Mutational analysis of a minibinder against a nitroreductase family protein

The surface that the binder covered on its target, a nitroreductase family protein, was formed by helices and neighbouring loops. It combined a hydrophobic patch, made largely of isoleucine and proline, with tyrosines and several charged side chains. The binder was a helical protein of 80 residues. All structures and changes in binding described here were predicted computationally, and none was measured.

Target sequence: MSFFAKLFGLNQKSATQEDVAVKATQELEPSSAVSFLELIKNRRSIYAIGNNLSQTNDEIEKLIQEAIRHSPSAFNSQSSRAVILFGESHHKFWNIVLDVLKSIIPAEAVSGTEQKIQSFAAGAGTVLFYEDQNVVKGLQEQFEAYADNFPIWSEHSTAIAQFAVWNVLAEQGVGASLQHYNPIIDEKINTAFNIPAEWKLRAQLVFGSIEGNAGEKAFIDDSSRFKTFG

Starting binder sequence: MSKKEEFYERARKLRAKMKKYLDNNEKPSEETMEKFFDELGYLYEMAEKIDKKDDDDENAVNMALIIILAAYYKLLKQNS

The predicted pose of the binder on its target:
């Protein structure tokens, strides 16, 4: 289709800028569409999740991949990696997390920990966010004067990707919360899923159908966080 | 001091003690590791008794515990 390039708008190899494609896409989401700013305002951490999504796993997978693919990174490093888990793989992941935790937590913590992990396993899936350390190391070697910056910028890259994925899921009515069981789980998880050794686990976004609402959110004073100069 | 404030204060202090060893690349004694483990257990018990206003508050308490657990885990790997 000659207008397939219109939907991409930035296809440099086609050499044709599809001016209408961008505007047509906006028109395909008429009165019910929310602005990106409103989406950011409405996205919340949702911990009460279930496995009652109307979307297929393929639909969710594609959203996650697109969000990560189009997330920016310093030097366009594209260092972010993801493992997307559904169904039995999602349950396997949380079972391993629970087993690892049980091997190191005090006995009095086991019951509450089991309940917490089971609540995540009740969801529809989990995205594991990784950063490819060979990319980071390669940039450190190539731009030695900035070697201390690349690990920091890698953390920025994964945070942007995580936020992007969280927002596209929220737009679809998918609840999610961000978890940080790394570095406790890394060795066992990476072995179980054959994760490349250079991939560094940064976060776990567990998602599912919204089974409970987020509470009210408080904000600190604007004067405490913003300064503007002209 | 509320129970929640006491929880966070004790959590901060415990994490700081562990961080001191990690930052100095120093191995705690077996006795010190046992004290860390006991305090971690006490923090988990306190966490169950804290009045958590909403799910964000519950997650914040859980995150504090996981951060300390991660520090404890790193000390275990350092000693093994």
């Amino acid at each position: 289709m000659s207008f397939f390039a219109k939907l991409f708008g930035l296809n440099q190899k086609s050499a044709t800028q599809e001016d209408v494609a961008v505007k047509a896409t906006q028109e395909l989401e008429p009165s019910s569409a929310v602005s990106f700013l409103e989406l950011i305002k409405n996205r919340r951490s949702i911990y009460a999740i279930g496995n009652n999504l109307s979307q297929t796993n393929d639909e969710i997978e594609k959203l996650i991949q697109e969000a990560i693919r189009h997330s920016p990174s310093a030097f366009n490093s594209q260092s972010s990696r993801a493992v997307i888990l559904f169904g039995e793989s999602h349950h396997k992941f949380w079972n391993i997390v629970l087993d690892v935790l049980k091997s190191i937590i005090p006995a009095e913590a086991v019951s509450g920990t089991e309940q917490k992990i089971q609540s995540f396993a009740a969801g529809a899936g989990t995205v594991l966010f990784y950063e490819d350390q060979n990319v980071v190391k390669g940039l450190q070697e190539q731009f030695e004067a900035y070697a201390d910056n690349f690990p920091i910028w890698s953390e920025h890259s994964t945070a942007i990707a995580q936020f992007a994925v969280w927002n596209v899921l929220a737009e679809q009515g998918v609840g999610a919360s961000l978890q940080h069981y790394n570095p406790i789980i890394d060795e066992k998880i990476n072995t179980a899923f054959n994760i490349p050794a250079e991939w560094k686990l940064r976060a776990q976004l567990v998602f599912g159908s919204i089974e409970g609402n987020a509470g009210e959110k408080a904000f600190i004073d604007d004067s405490s966080r913003f300064k503007t100069f002209g | 001091m509320s129970k929640k404030e006491e929880f966070y204060e004790r959590a901060r202090k415990l994490r700081a003690k562990m961080k001191k060893y990690l930052d100095n690349n120093e191995k705690p004694s077996e006795e010190t590791m046992e004290k860390f483990f006991d305090e971690l257990g006490y923090l988990y018990e306190m966490a169950e008794k804290i009045d958590k206003k909403d799910d964000d508050d519950e997650n914040a308490v859980n995150m504090a515990l996981i951060i300390i657990l991660a520090a404890y885990y790193k000390l275990l790997k350092q000693n093994s």

In the starting complex, the binder's second helix lay along the target from I105 to A109. Its third helix ran from target R44 and Y47, past Y181, to I104, P183 and I184. Each mutant was made from, and compared with, the best design up to that point, called the baseline, and mutations were carried forward only if the mutant improved on it.

D56L replaced an aspartate in the binder's third helix that formed a salt bridge with target R44. Per the model, it probably lowered affinity. The leucine only grazed target Y47, and a new hydrogen bond from binder N62 to target Y181 apparently could not make up for the lost charge pair.

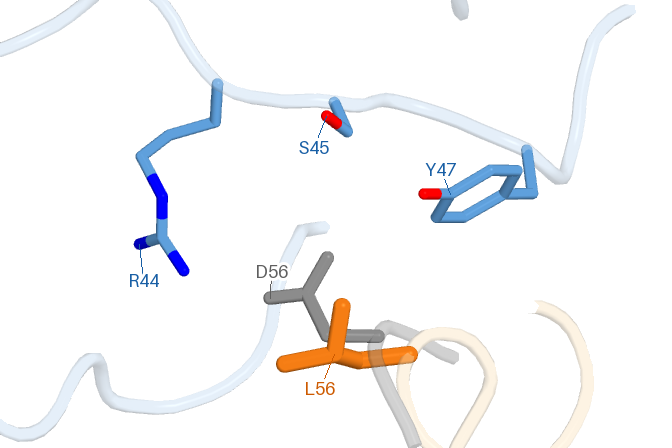
D56L beside target R44, S45 and Y47, with the old side chain in gray, the new one in orange and target residues in blue. Here and below, any dashes link polar atoms that lie close in one sampled model; the description keeps to bonds found in a majority of the models.

E48D shortened a second-helix glutamate that lightly touched target E108. Bearing this mutation, the binder was predicted to bind with about the same strength. The aspartate made no lasting contact, suggesting that this peripheral position contributed little.

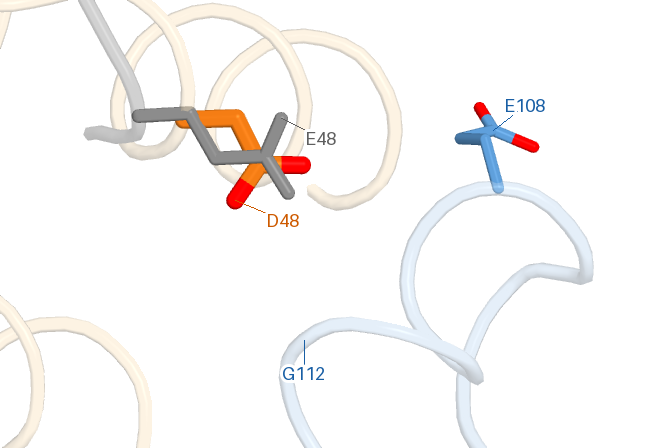
E48D near target E108 and G112.

Y73K put lysine in place of a third-helix tyrosine that rested against target I104 and I184. Following this change, the binder was expected to bind far more weakly. The model could not place the mutant reliably, perhaps because a flexible, charged side chain is a poor cover for two isoleucines.

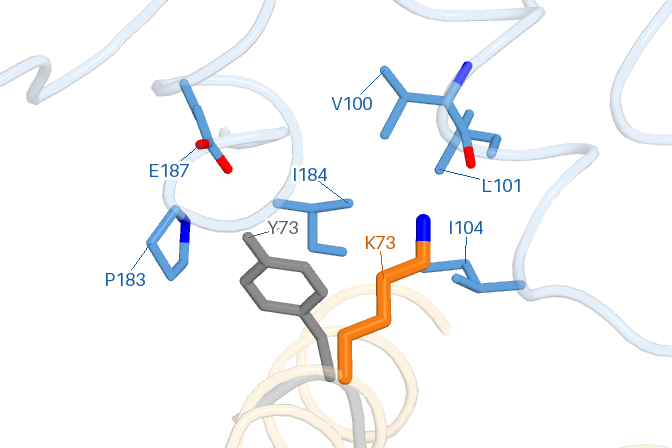
Y73K laid onto the earlier design's pose, near target I104, P183, I184 and E187.

F37V/L69E/K74I altered three interface residues together: binder F37 had lain against target I105 and P106, L69 against I104, I105 and I184, and K74 against P183. For predicted binding, the combination was strongly detrimental. No dependable bound arrangement emerged. Burying a glutamate among isoleucines was a plausible cause, although the three effects could not be separated.

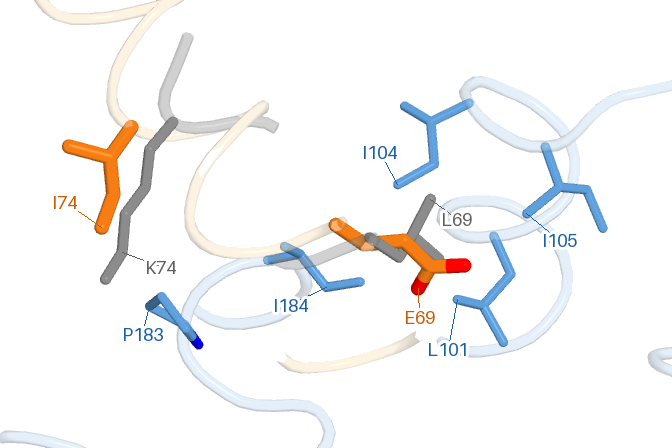
L69E and K74I with target I104, I105, P183 and I184.

E45Y/N59I changed a binder glutamate that pressed against the like-charged target E108, and an asparagine that touched and hydrogen-bonded to target Y47. Modelled binding moved sharply downward from the baseline. The new tyrosine found no stable partner, while the isoleucine still touched Y47 but could not hydrogen-bond to it. Binder D56 also lost its salt bridge to target R44. These polar losses may have outweighed any relief of charge repulsion.

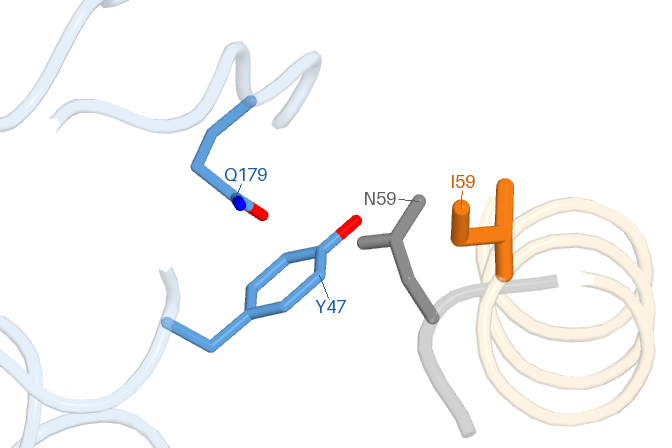
N59I beside target Y47 and Q179.

N59M/L76Y again replaced the asparagine bonded to target Y47, along with a binder leucine that had no regular contact. According to the model, the pair probably reduced affinity greatly. The methionine only brushed Y47, the new tyrosine did not engage the target, and the bridge from binder D56 to target R44 was again lost. This recurrence suggested that the asparagine helped hold that end of the helix in place.

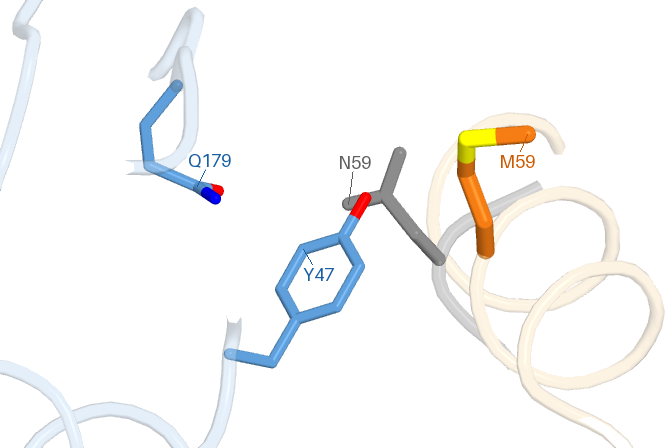
N59M beside target Y47 and Q179.

F37A removed the second-helix ring that covered target I105 and P106. With this substitution, the binder was computed to bind much less strongly. Alanine made no persistent contact, and the binder shifted. It gained hydrogen bonds to target Y47 and Q179, but binder L69 and A70 came away from target I184. The ring therefore seemed to help seat the whole binder.

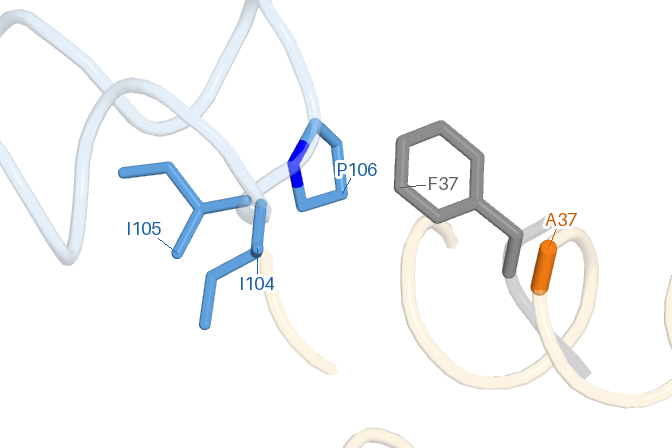
F37A with target I104, I105 and P106.

L69W enlarged the binder leucine that sat among target I104, I105 and I184. After this mutation, predicted binding was far weaker. The model found no convincing placement for the binder. Because tryptophan is also hydrophobic, the likely difficulty was its bulk in a space suited to leucine.

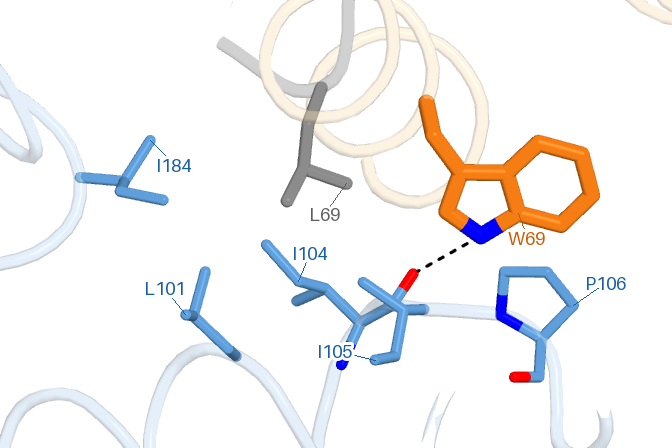
L69W among target L101, I104, I105 and I184.

E45R/Y73W reversed the binder charge next to target E108 and enlarged the ring lying on target I104 and I184. For modelled binding, the pair was beneficial, and this mutant became the baseline. The arginine formed a salt bridge with E108, while the tryptophan kept both isoleucine contacts and also reached target P183. Turning repulsion into attraction and covering more nonpolar surface could each have helped, but neither mutation was tested alone.

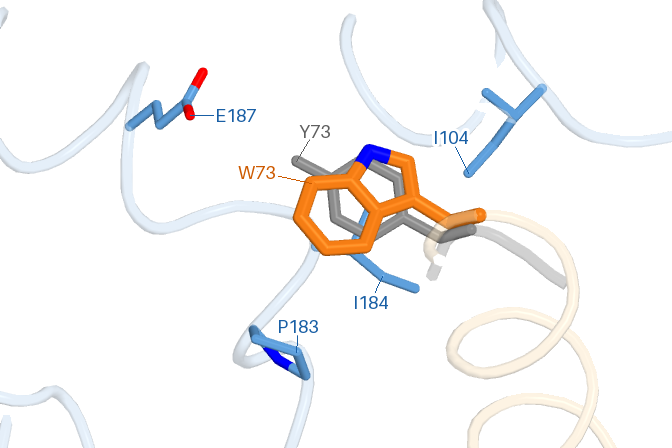
Y73W with target I104, P183, I184 and E187.

D54N/I66G/L69K changed a binder loop aspartate that skimmed target G215 and E216, the isoleucine resting on target Y181, and the leucine within the target's isoleucine cluster. Per the model, binding fell far below the baseline. No reliable complex was obtained. Glycine removes a side chain and tends to destabilize a helix, and lysine brings charge to a nonpolar site, so either might have been responsible.

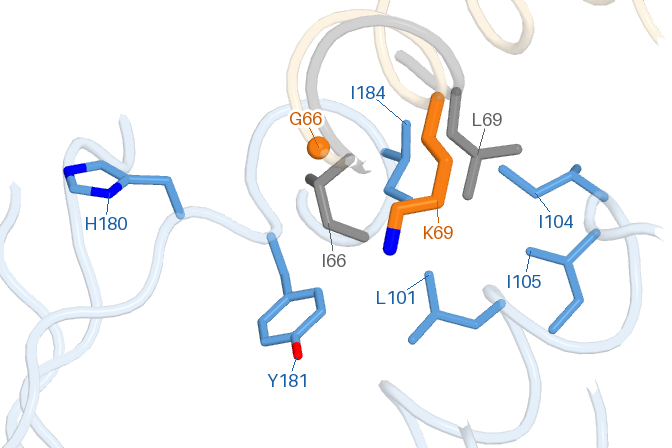
L69K and I66G with target I104, I105, Y181 and I184.

F37H/D55A replaced the binder phenylalanine on target I105 and P106 and an aspartate lying against target Y47. The model indicated that affinity probably changed little, and the baseline was kept. Histidine retained the P106 contact and hydrogen-bonded to the backbone of target I104, while alanine still touched Y47. Taken with F37A, this suggested that position 37 needed a substantial side chain but could accept a more polar ring.

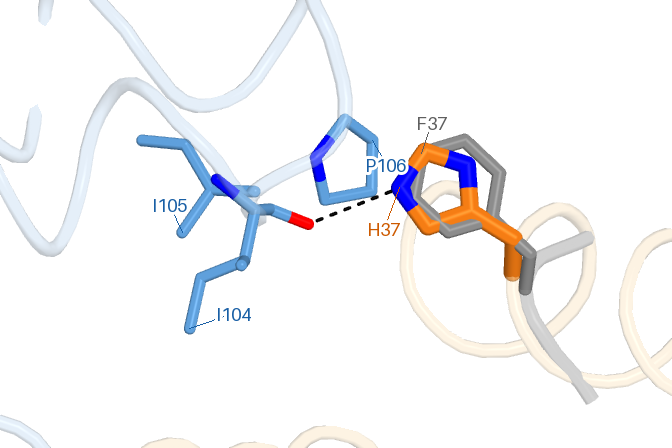
F37H with target I104, I105 and P106.

D55G/N62D removed that same aspartate from beside target Y47 and charged a binder asparagine that lightly touched target K116, Q179 and Y181. Bearing both mutations, the binder had essentially unchanged predicted affinity, and neither was retained. Glycine lost the Y47 contact, and the new aspartate formed a salt bridge with K116. The effects may have cancelled, or both may have been small.

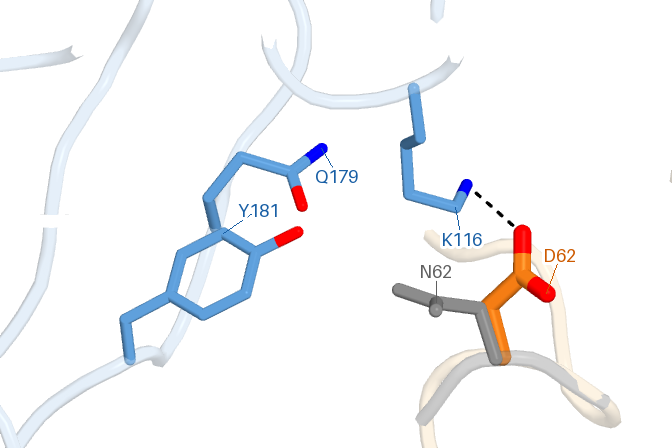
N62D near target K116, Q179 and Y181.

Y44L exchanged a second-helix tyrosine that lay over target P106 and A109. Following the mutation, the binder was predicted to bind more weakly. Leucine touched target I105 and A109, but neither it nor binder L40 sat against P106. Farther away, target R44 switched its salt bridge from binder D56 to D55. The broad ring probably supported an alignment that leucine could not maintain.

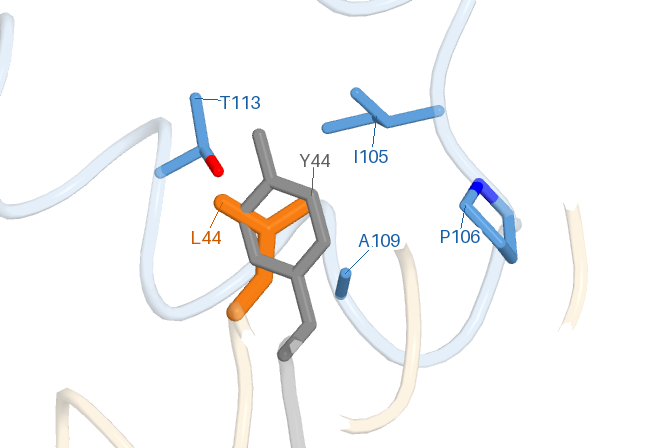
Y44L with target I105, P106, A109 and T113.

L40A/Y42F/E58D altered a binder leucine on target P106, a tyrosine in marginal contact with target E108, and a glutamate paired with target K116. For computed binding, the set was detrimental. The aspartate kept the salt bridge, but the alanine scarcely reached P106, the phenylalanine made no lasting contact, and binder L69 lost its hold on target I184. Reduced hydrophobic packing was a likely explanation, though no single mutation was isolated.

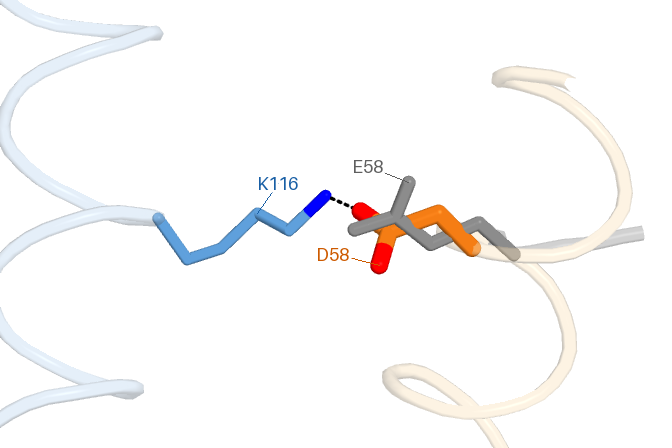
E58D beside target K116.

M63Q replaced a third-helix methionine that had no consistent contact with the target. Predicted binding moved upward, and the mutation joined E45R/Y73W in the baseline. The glutamine made only light contact with target L178, Q179 and H180. An amide may have suited this partly polar stretch better than methionine did, although such faint contacts did not fully explain the gain.

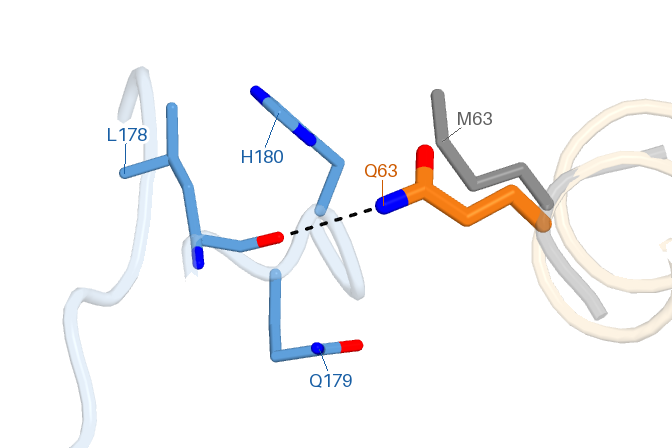
M63Q near target L178, Q179 and H180.

L69A truncated the binder leucine lodged between target I104, I105 and I184. Per the model, it probably lowered affinity. Alanine only grazed I104, and binder A70 lost contact with I184, although binder Y44 now reached I105. The small side chain presumably left the hydrophobic site underfilled.

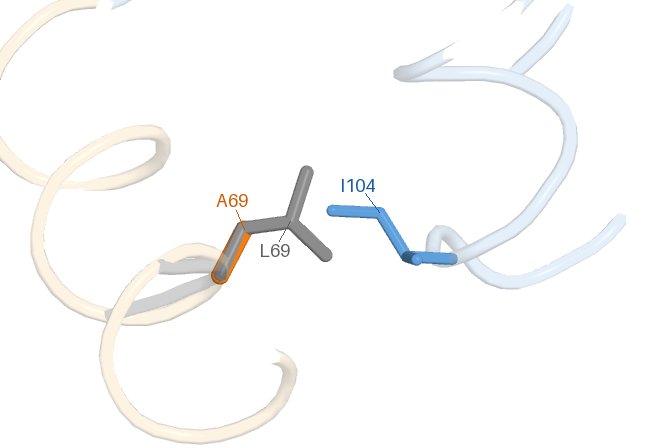
L69A near target I104, with the old binder laid onto the new pose.

N59Y put a large ring in place of the binder asparagine, which by then hydrogen-bonded to both target Y47 and Q179. With this mutation, the binder was expected to bind less strongly. The tyrosine bonded to target H180 instead, and binder D56 lost its links to target R44 and Y47. Binder D55 took over the R44 bridge, but the rearranged network appeared to be a poorer fit than the one around the compact asparagine.

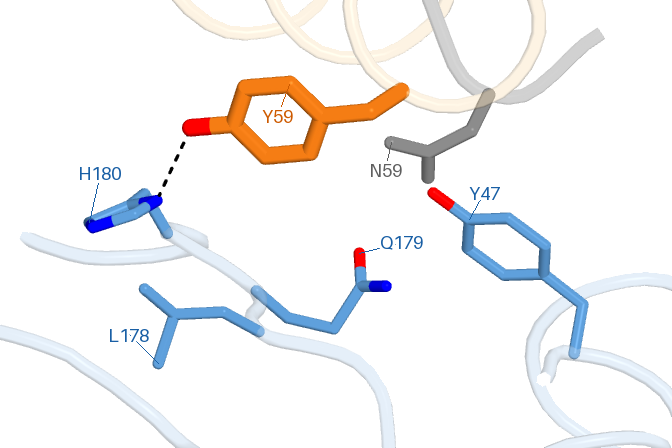
N59Y with target Y47, L178, Q179 and H180.

D55G/E58D/I67V trimmed three third-helix residues: the aspartate against target Y47, the glutamate bridged to target K116, and an isoleucine with no regular contact. Following these changes, the binder was predicted to bind more strongly, and all three were kept. Glycine only brushed Y47, the new aspartate preserved the bridge, and valine stayed out of the interface, while binder N62 settled against K116. The contacts offered no clear cause, and D55G and E58D had each appeared earlier in mutants that brought no gain.

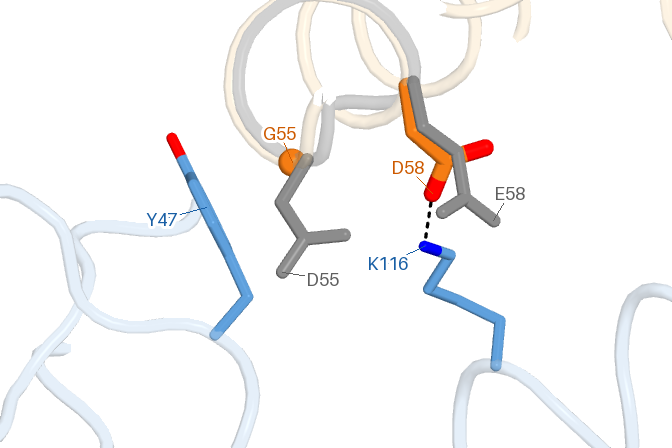
E58D and D55G with target Y47 and K116.

The best design overall was E45R/D55G/E58D/M63Q/I67V/Y73W. Its predicted binding was far better than that of the starting design, and its interface was modelled with confidence.

Final binder sequence: MSKKEEFYERARKLRAKMKKYLDNNEKPSEETMEKFFDELGYLYRMAEKIDKKDGDDDNAVNQALIVILAAYWKLLKQNS

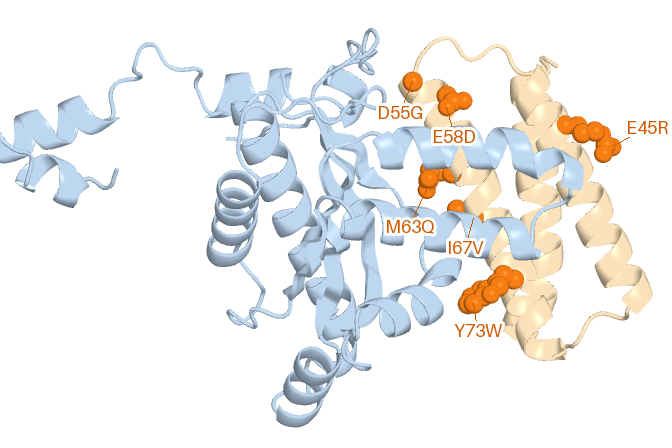
The whole final complex, with the target in pale blue, the binder in pale orange and side chains that differ from the start as orange spheres.

Taken together, the predictions favored close hydrophobic coverage of target I104, I105, P106, P183 and I184. On the binder, this meant leucine at position 69, where smaller, larger and charged replacements all appeared in poorer mutants, and an aromatic residue at 73, with tryptophan in the best design. It also meant rings at 37 and 44 and probably leucine at 40. In the final complex, binder I66, A70 and Y72 extended this coverage over target Y181, I184 and I104, respectively.

Around that core, the predictions favored complementary charges and amide side chains. Binder R45 faced target E108, D56 faced R44, and either acidic residue at 58 could pair with K116. Binder N59 and Q63 hydrogen-bonded to target Q179, and N62 to Y181, whereas binder positions 48 and 55 tolerated the substitutions tried. The changes to avoid, by these predictions, were placing charge on the hydrophobic patch, cutting back the side chains that covered it, putting a nonpolar or bulky residue at 59, and breaking the salt bridge between binder D56 and target R44.